Q: A tyrosine sits on an exposed strand of this target, a universal stress protein from Cyanophyceae, with other aromatic side chains around it. How does this 64-residue minibinder approach it?

Target: MLERILVAMDHSDNGDQAFQVALDLAKACQAQLMLLHVLSTEEEGYPQWPTIPGTYFYPDFSDLPFENFQKAWENYKEHGLRRLTAASDQAVRVGVLTKIMQRSGSPRLAICDLAKTWHADLILMGSRGRSGLAEAFLGSVSNYVMHHAPCSVMVVRSPQALEKNSVGDSTQHQHQETGLTAPQ

Starting binder: MKRKRRAFLVTVENEEDKKIFHQIVAEFFDLVKKAKSEEEKEKLRELQKKAWEANGLKVKEIEL

This is the structural model for those sequences.
């Protein structure tokens, strides 16, 4: 049965949904979770280094532009780590054994490698890619993982029809109360 | 002695080269943060150049 579930915790709306599905499965199967965040240039929020076509101009470590980029990098890492920790805390509260990991590199390779070395039985990830347009429903990372993973892969998709505003009839608001299902 | 103003020009020809550039930049940010002297920073600068080159990027140093 499922014993080890790897969750790719990218910076996307579908990443949070993938985590919730994984948490529900882990509860039902008494499986462990591994929550992976890959620090990658493909992720929205990754600090952008200024460039001209074909060439990066890389200043000395003592120059002000380097310091500003370094601070943005630390903020990006810290934001990702806080997200992993919050998800792990939620899983612990419901009795699911959970590990977190933050890696630099290519998400497609990092996900597949960790699944192999940790012996994951299932990978959960979101469907969103860099643009959201390539492959209409799959990003390049999820498409690669589906073809190269050492185990089963579940790609969680946002239910676009359910994301339509509930106030489409113009006269009602659907924000009423707390007690919602947001992950913690 | 007056410090020279210098930079690396790193050629990237495709998206994979860009990923490699940024990955190595990110790895060296943490190392530079921990460096305690200008001598250590100089060694890290040379190692970073070598890391890019070992990953197939073309690196040229220029003086400004």
């Amino acid at each position: 049965m499922l014993e080890r579930i790897l969750v790719a915790m990218d910076h996307s709306d579908n990443g949070d949904q993938a985590f919730q599905v994984a948490l529900d499965l882990a509860k039902a199967c008494q499986a462990q979770l591994m929550l992976l965040h890959v620090l990658s240039t493909e992720e929205e929020g990754y600090p952008q280094w200024p460039t001209i076509p074909g060439t990066y101009f890389y200043p000395d470590f003592s120059d002000l532009p380097f310091e500003n980029f370094q601070k943005a990098w630390e903020n990006y890492k810290e934001h990702g780590l806080r997200r992993l920790t919050a998800a792990s805390d939620q899983a612990v509260r419901v009795g699911v054994l959970t590990k977190i990991m933050q890696r630099s590199g290519s998400p497609r390779l990092a996900i597949c490698d960790l699944a192999k070395t940790w012996h994951a039985d299932l990978i959960l990830m979101g469907s969103r890619g860099r643009s959201g347009l390539a492959e209409a429903f799959l990003g390049s990372v999820s498409n690669y993982v589906m073809h190269h993973a050492p185990c089963s892969v579940m790609v969680v998709r946002s239910p676009q029809a359910l994301e339509k505003n509930s106030v489409g009839d113009s006269t009602q608001h659907q924000h009423q109360e707390t007690g919602l299902t947001a992950p913690q | 002695m007056k410090r020279k103003r210098r930079a690396f020009l790193v050629t990237v020809e495709n998206e994979e080269d860009k990923k490699i550039f940024h990955q190595i930049v990110a790895e060296f940010f943490d190392l530079v943060k921990k460096a305690k002297s200008e001598e250590e920073k100089e060694k890290l600068r040379e190692l970073q150049k070598k890391a890019w080159e070992a990953n197939g990027l073309k690196v040229k140093e220029i003086e400004l």

A: The binder's first strand pairs with the strand holding that tyrosine, target Y58. Its first helix lies against target W49, F66, F69 and W73, and its second meets target Y58 and F61. All structures and outcomes here are computed predictions, untested by experiment. Each variant is compared with the reference, the best design so far.

Q: True or false: E16Q is predicted to make the binder weaker.

A: False; predicted binding barely shifts. Neither glutamate nor glutamine at this first-helix position keeps steady contact with the target, so the charge seems to matter little. The starting design remains the reference.

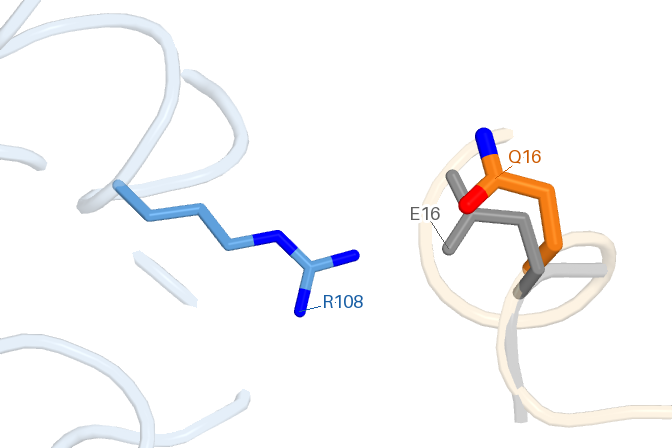
E16Q near target R108, with the old side chain gray, the new one orange and target residues blue. The close-ups each come from a single predicted structure, whose polar contacts are dashed; the text follows the consensus of the predictions, so the two can differ.

Q: How would D30H change the modelled engagement with the target?

A: It leaves engagement about the same and is not kept. Binder D30, on the first helix, forms a salt bridge with target K77. Histidine gives that up and rests against target W73, perhaps an even trade.

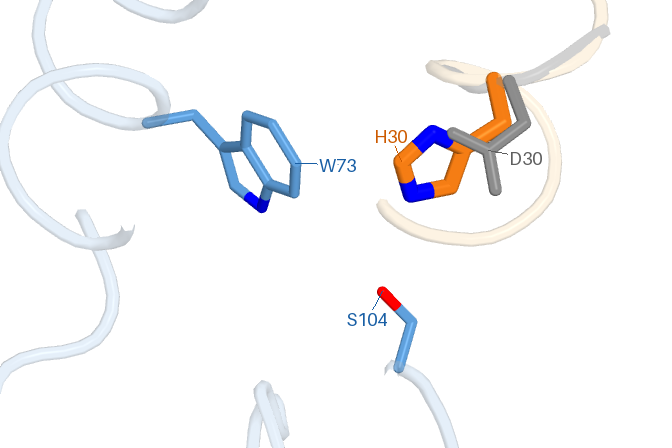
D30H with target W73 and S104, the old binder overlaid on the new pose.

Q: Should I expect F29S to leave binding intact, or change it?

A: Expect a large change for the better. Binder F29, on the first helix, lies against target F66, F69, Q70 and W73. Serine still touches F66 and hydrogen-bonds to Q70, while binder V25 gains contact with target W49 and binder A26 with target F69. A smaller residue may let the helix settle closer. This becomes the reference.

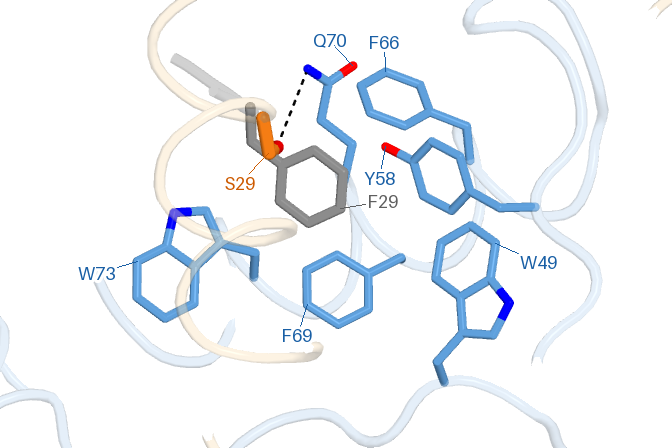
F29S among target W49, Y58, F66, F69, Q70 and W73.

Q: Suppose F8Y+I24V+V25A+A26G were present. Would the predicted binding be poorer?

A: Yes, far poorer, with no reliable placement on the target. In the reference, binder F8 lies against target Y58, binder V25 and A26 fill space among the target's aromatics, and binder I24 has no steady contact. Smaller side chains could leave gaps and glycine could loosen the helix, but no single mutation can be blamed.

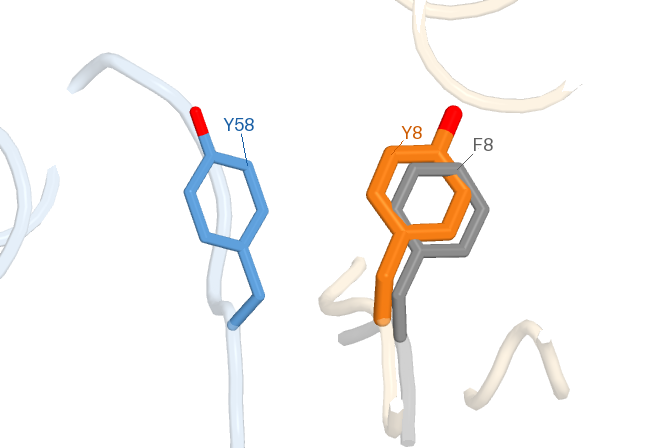
F8Y beside target Y58, the variant overlaid on the earlier pose.

Q: In what direction, if any, would H22N+Q23L+V25A+I62V move predicted binding?

A: Sharply downward, leaving the pose uncertain. Binder H22 had nestled against target Q48, W49 and Y56, binder Q23 had touched target T41, and binder I62 had only grazed target F57. V25A again trims a side chain facing aromatic rings, which makes it a suspect, though it is not isolated.

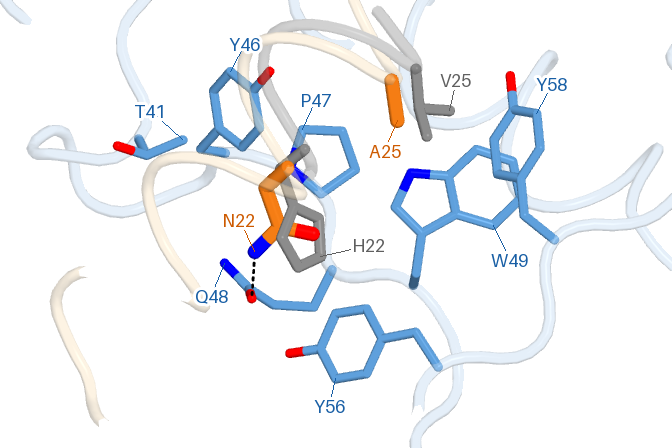
H22N and V25A with target T41, Y46, P47, Q48, W49, Y56 and Y58.

Q: Should K33G go into an affinity-maturation round?

A: It is optional; predicted binding seems unaffected. The first helix loses the salt bridge from binder K33 to target E74, and glycine merely brushes target Q70. That charge pair looks dispensable. The reference still carries F29S alone.

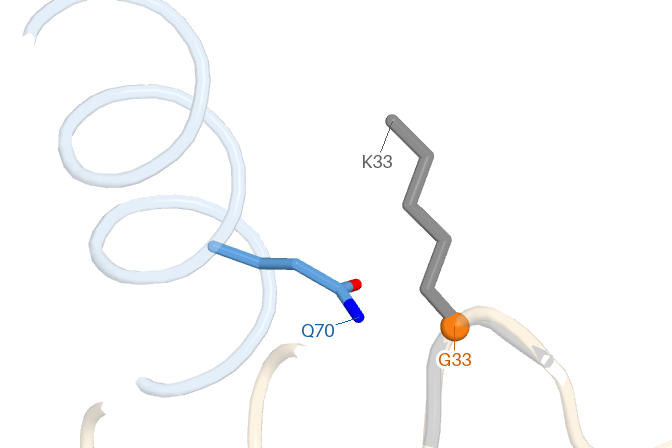
K33G near target Q70, the old binder overlaid on the new pose.

Q: True or false: R6L weakens the binder in the model.

A: True, greatly, and no dependable pose remains. Binder R6, on the first strand, forms a salt bridge with target D60 that leucine cannot make. A positive charge plausibly suits this acidic loop, although the lost bridge may not be the whole explanation.

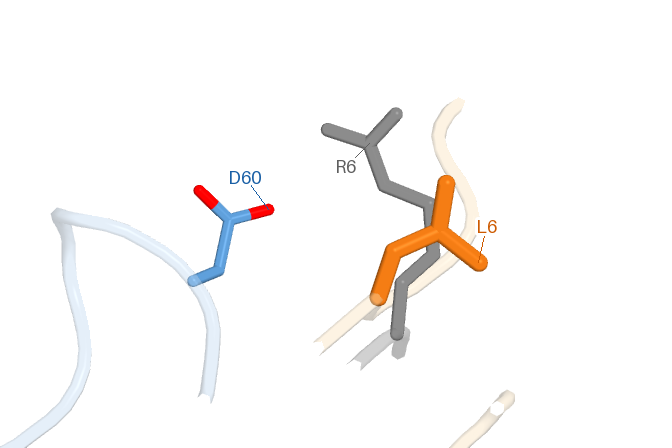
R6L beside target D60, the variant overlaid on the earlier pose.

Q: How would V10T+D30L+I62V+L64E change predicted engagement?

A: It weakens engagement severely, and the binder has no clear seat. Binder V10 had paired its backbone with target Y56, binder D30 had engaged target W73 and K77, and binder L64 and, faintly, I62 had touched target F57. A glutamate beside that ring may be unwelcome, but the effects cannot be separated.

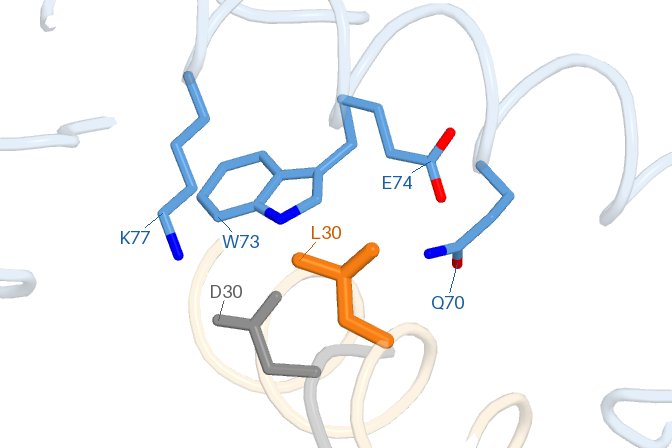
D30L with target Q70, W73, E74 and K77.

Q: Should I expect binding to survive Q48E unchanged?

A: No, expect it to be much worse, with no trustworthy pose. Binder Q48, on the second helix, leans on target Y58 and hydrogen-bonds to it. Glutamate has nearly the same shape, so the likely trouble is a negative charge among aromatic rings, or the loss of the amide's hydrogen-bond donor.

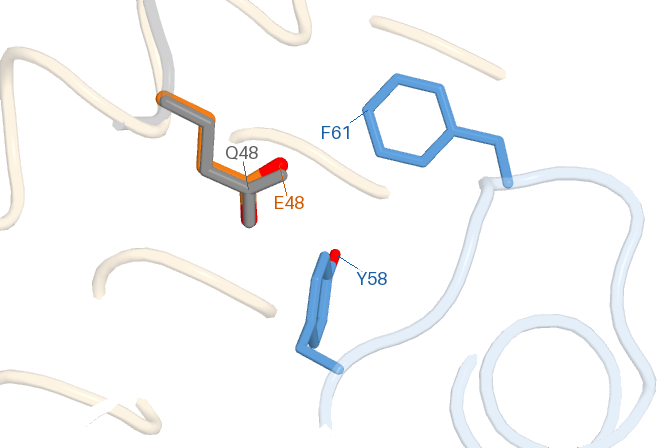
Q48E beside target Y58 and F61, the variant overlaid on the earlier pose.

Q: Suppose the binder carried R45P. Would it be a poorer binder in the model?

A: Yes, far poorer, without a convincing placement. Binder R45 lies along target F61. Proline removes that long side chain and lacks the backbone NH a helix needs, so it probably distorts the second helix too.

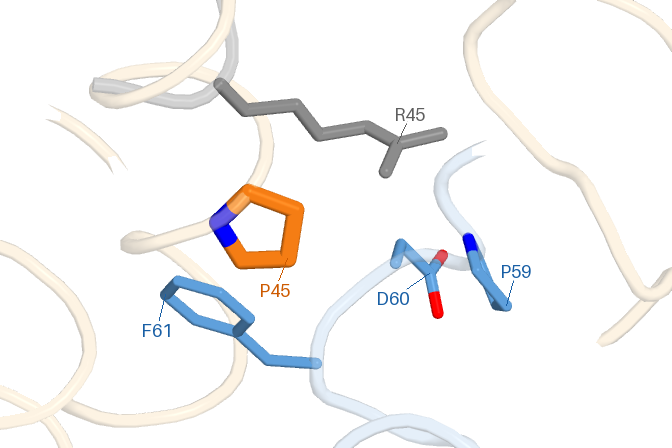
R45P with target P59, D60 and F61.

Q: Which way, if any, would F8L+K19N+H22L+Q48N move predicted binding?

A: Upward, and this becomes the reference. Binder L8 preserves the backbone pairing and contact with target Y58. Binder N19 swaps a salt bridge with target E42 for a hydrogen bond to target T41. Binder L22 gives up histidine's hydrogen bond to the target W49 backbone and fits among target T41, Y46, Q48 and F69. Binder N48, still a neutral amide, keeps the bond to target Y58 and reaches F61. This variant alone cannot apportion the credit. The bridge from binder R6 to target D60 also disappears, so that bridge is not always required.

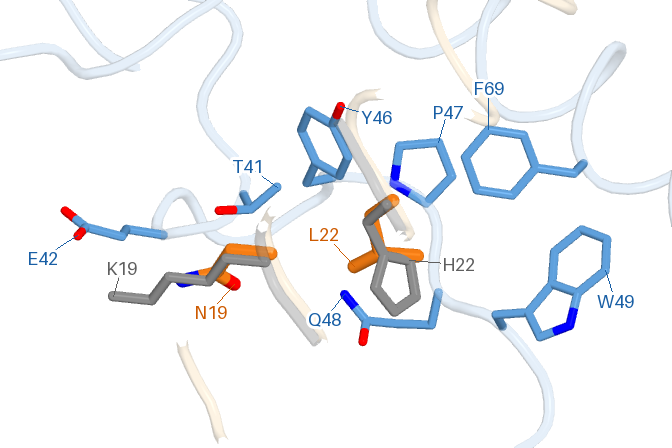
H22L and K19N with target T41, E42, Y46, P47, Q48, W49 and F69.

Q: Does L9F+F28K+D30N+I62F belong in an affinity-maturation round?

A: No; it is predicted to undermine binding badly, leaving the pose unresolved. Binder L9 had rested on target T55 and F57, and binder D30 had bridged to target K77. Binder F28 and I62 hardly reach the target, so changing them might instead disturb the binder's own fold. The cause remains open.

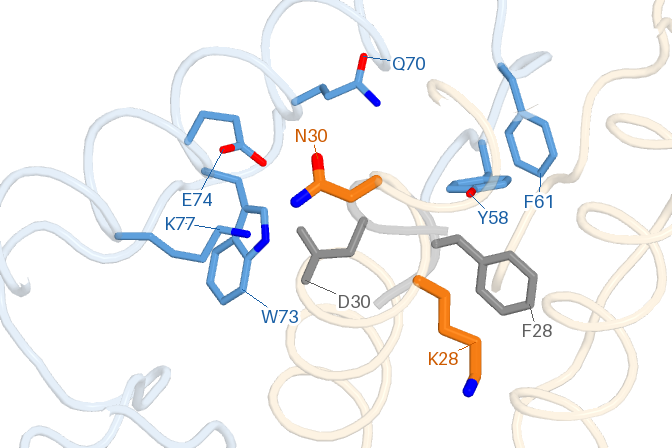
D30N and F28K with target Y58, F61, Q70, W73, E74 and K77, the variant overlaid on the earlier pose.

Q: True or false: L44I lowers predicted binding.

A: True, it is weaker. Both side chains touch target F61 from the second helix, but binder L22 loses contact with target Y46, and binder V25 with target F66. Isoleucine branches nearer the backbone, which may nudge the helices out of position.

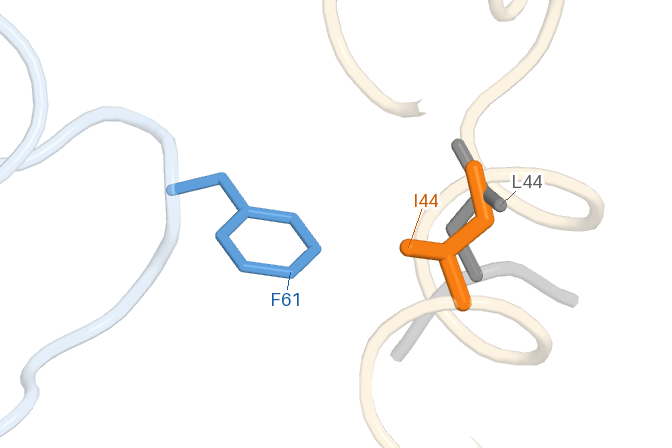
L44I against target F61.

Q: How would L8F change modelled engagement?

A: It weakens engagement. Phenylalanine keeps the backbone pairing and contact with target Y58, but binder N48 no longer reaches target F61, possibly because the ring crowds that corner. This reversal isolates position 8, where leucine is favored in the current reference.

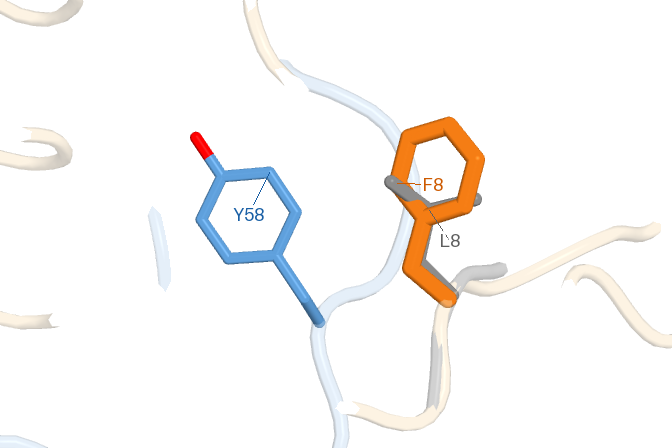
L8F against target Y58.

Q: Should I expect L44W to preserve binding, or alter it?

A: Expect it to become far worse. Binder L44 sits against target F61, whereas tryptophan only skims it. Binder L9 also loses target F57, binder K18 its hydrogen bond to target Q48, and binder F21 target Y58. Together with the isoleucine result, this suggests a spot sensitive to both shape and size.

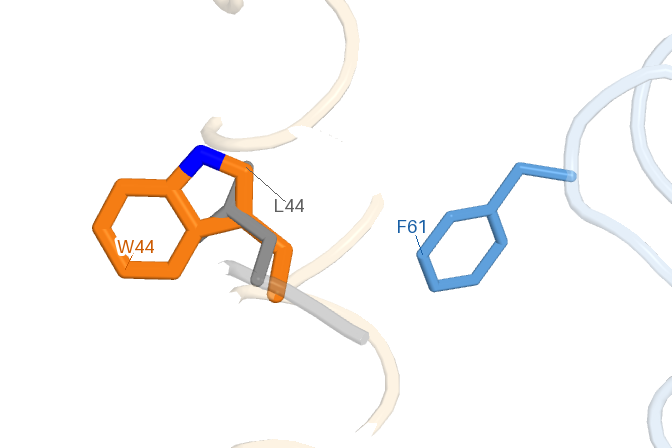
L44W beside target F61.

Q: Which design is best overall?

A: The one carrying F8L+K19N+H22L+F29S+Q48N. It is predicted to bind far better than the start, with a confidently modelled interface.

Final binder: MKRKRRALLVTVENEEDKNIFLQIVAEFSDLVKKAKSEEEKEKLRELNKKAWEANGLKVKEIEL

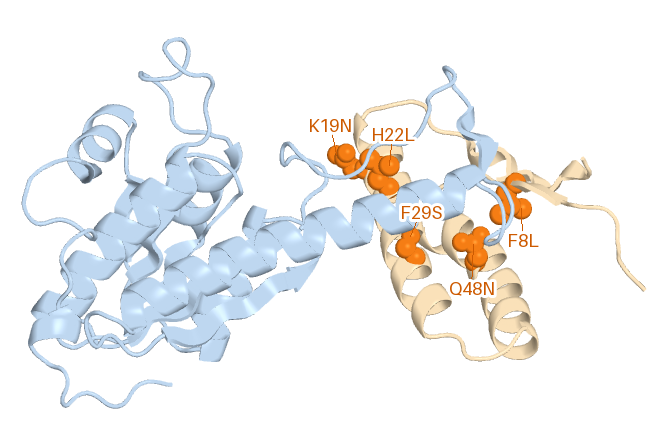
The final complex, with the target pale blue, the binder pale orange and side chains that differ from the start as orange spheres.

Q: What does this target want from a binder?

A: The predictions favor backbone pairing from binder L8, V10 and V12 to target Y58, Y56 and G54, with nonpolar side chains covering the surrounding rings. Binder F21, L22, V25, A26 and V32 provide that cover along the first helix, though their separate contributions are untested. The clearest preferences are small, polar serine at binder position 29, facing target Q70; leucine at 8 and 44; a neutral amide at 48, facing target Y58; and arginine retained at 6 and 45.

They disfavor phenylalanine at binder positions 8 and 29, isoleucine or tryptophan at 44, leucine at 6, proline at 45 and glutamate at 48. Shrinking V25 is suspect but unproven. The charges at binder positions 16, 30 and 33 each appear negotiable, so fit against the aromatic surface seems to matter more than the salt bridges to target E74 and K77.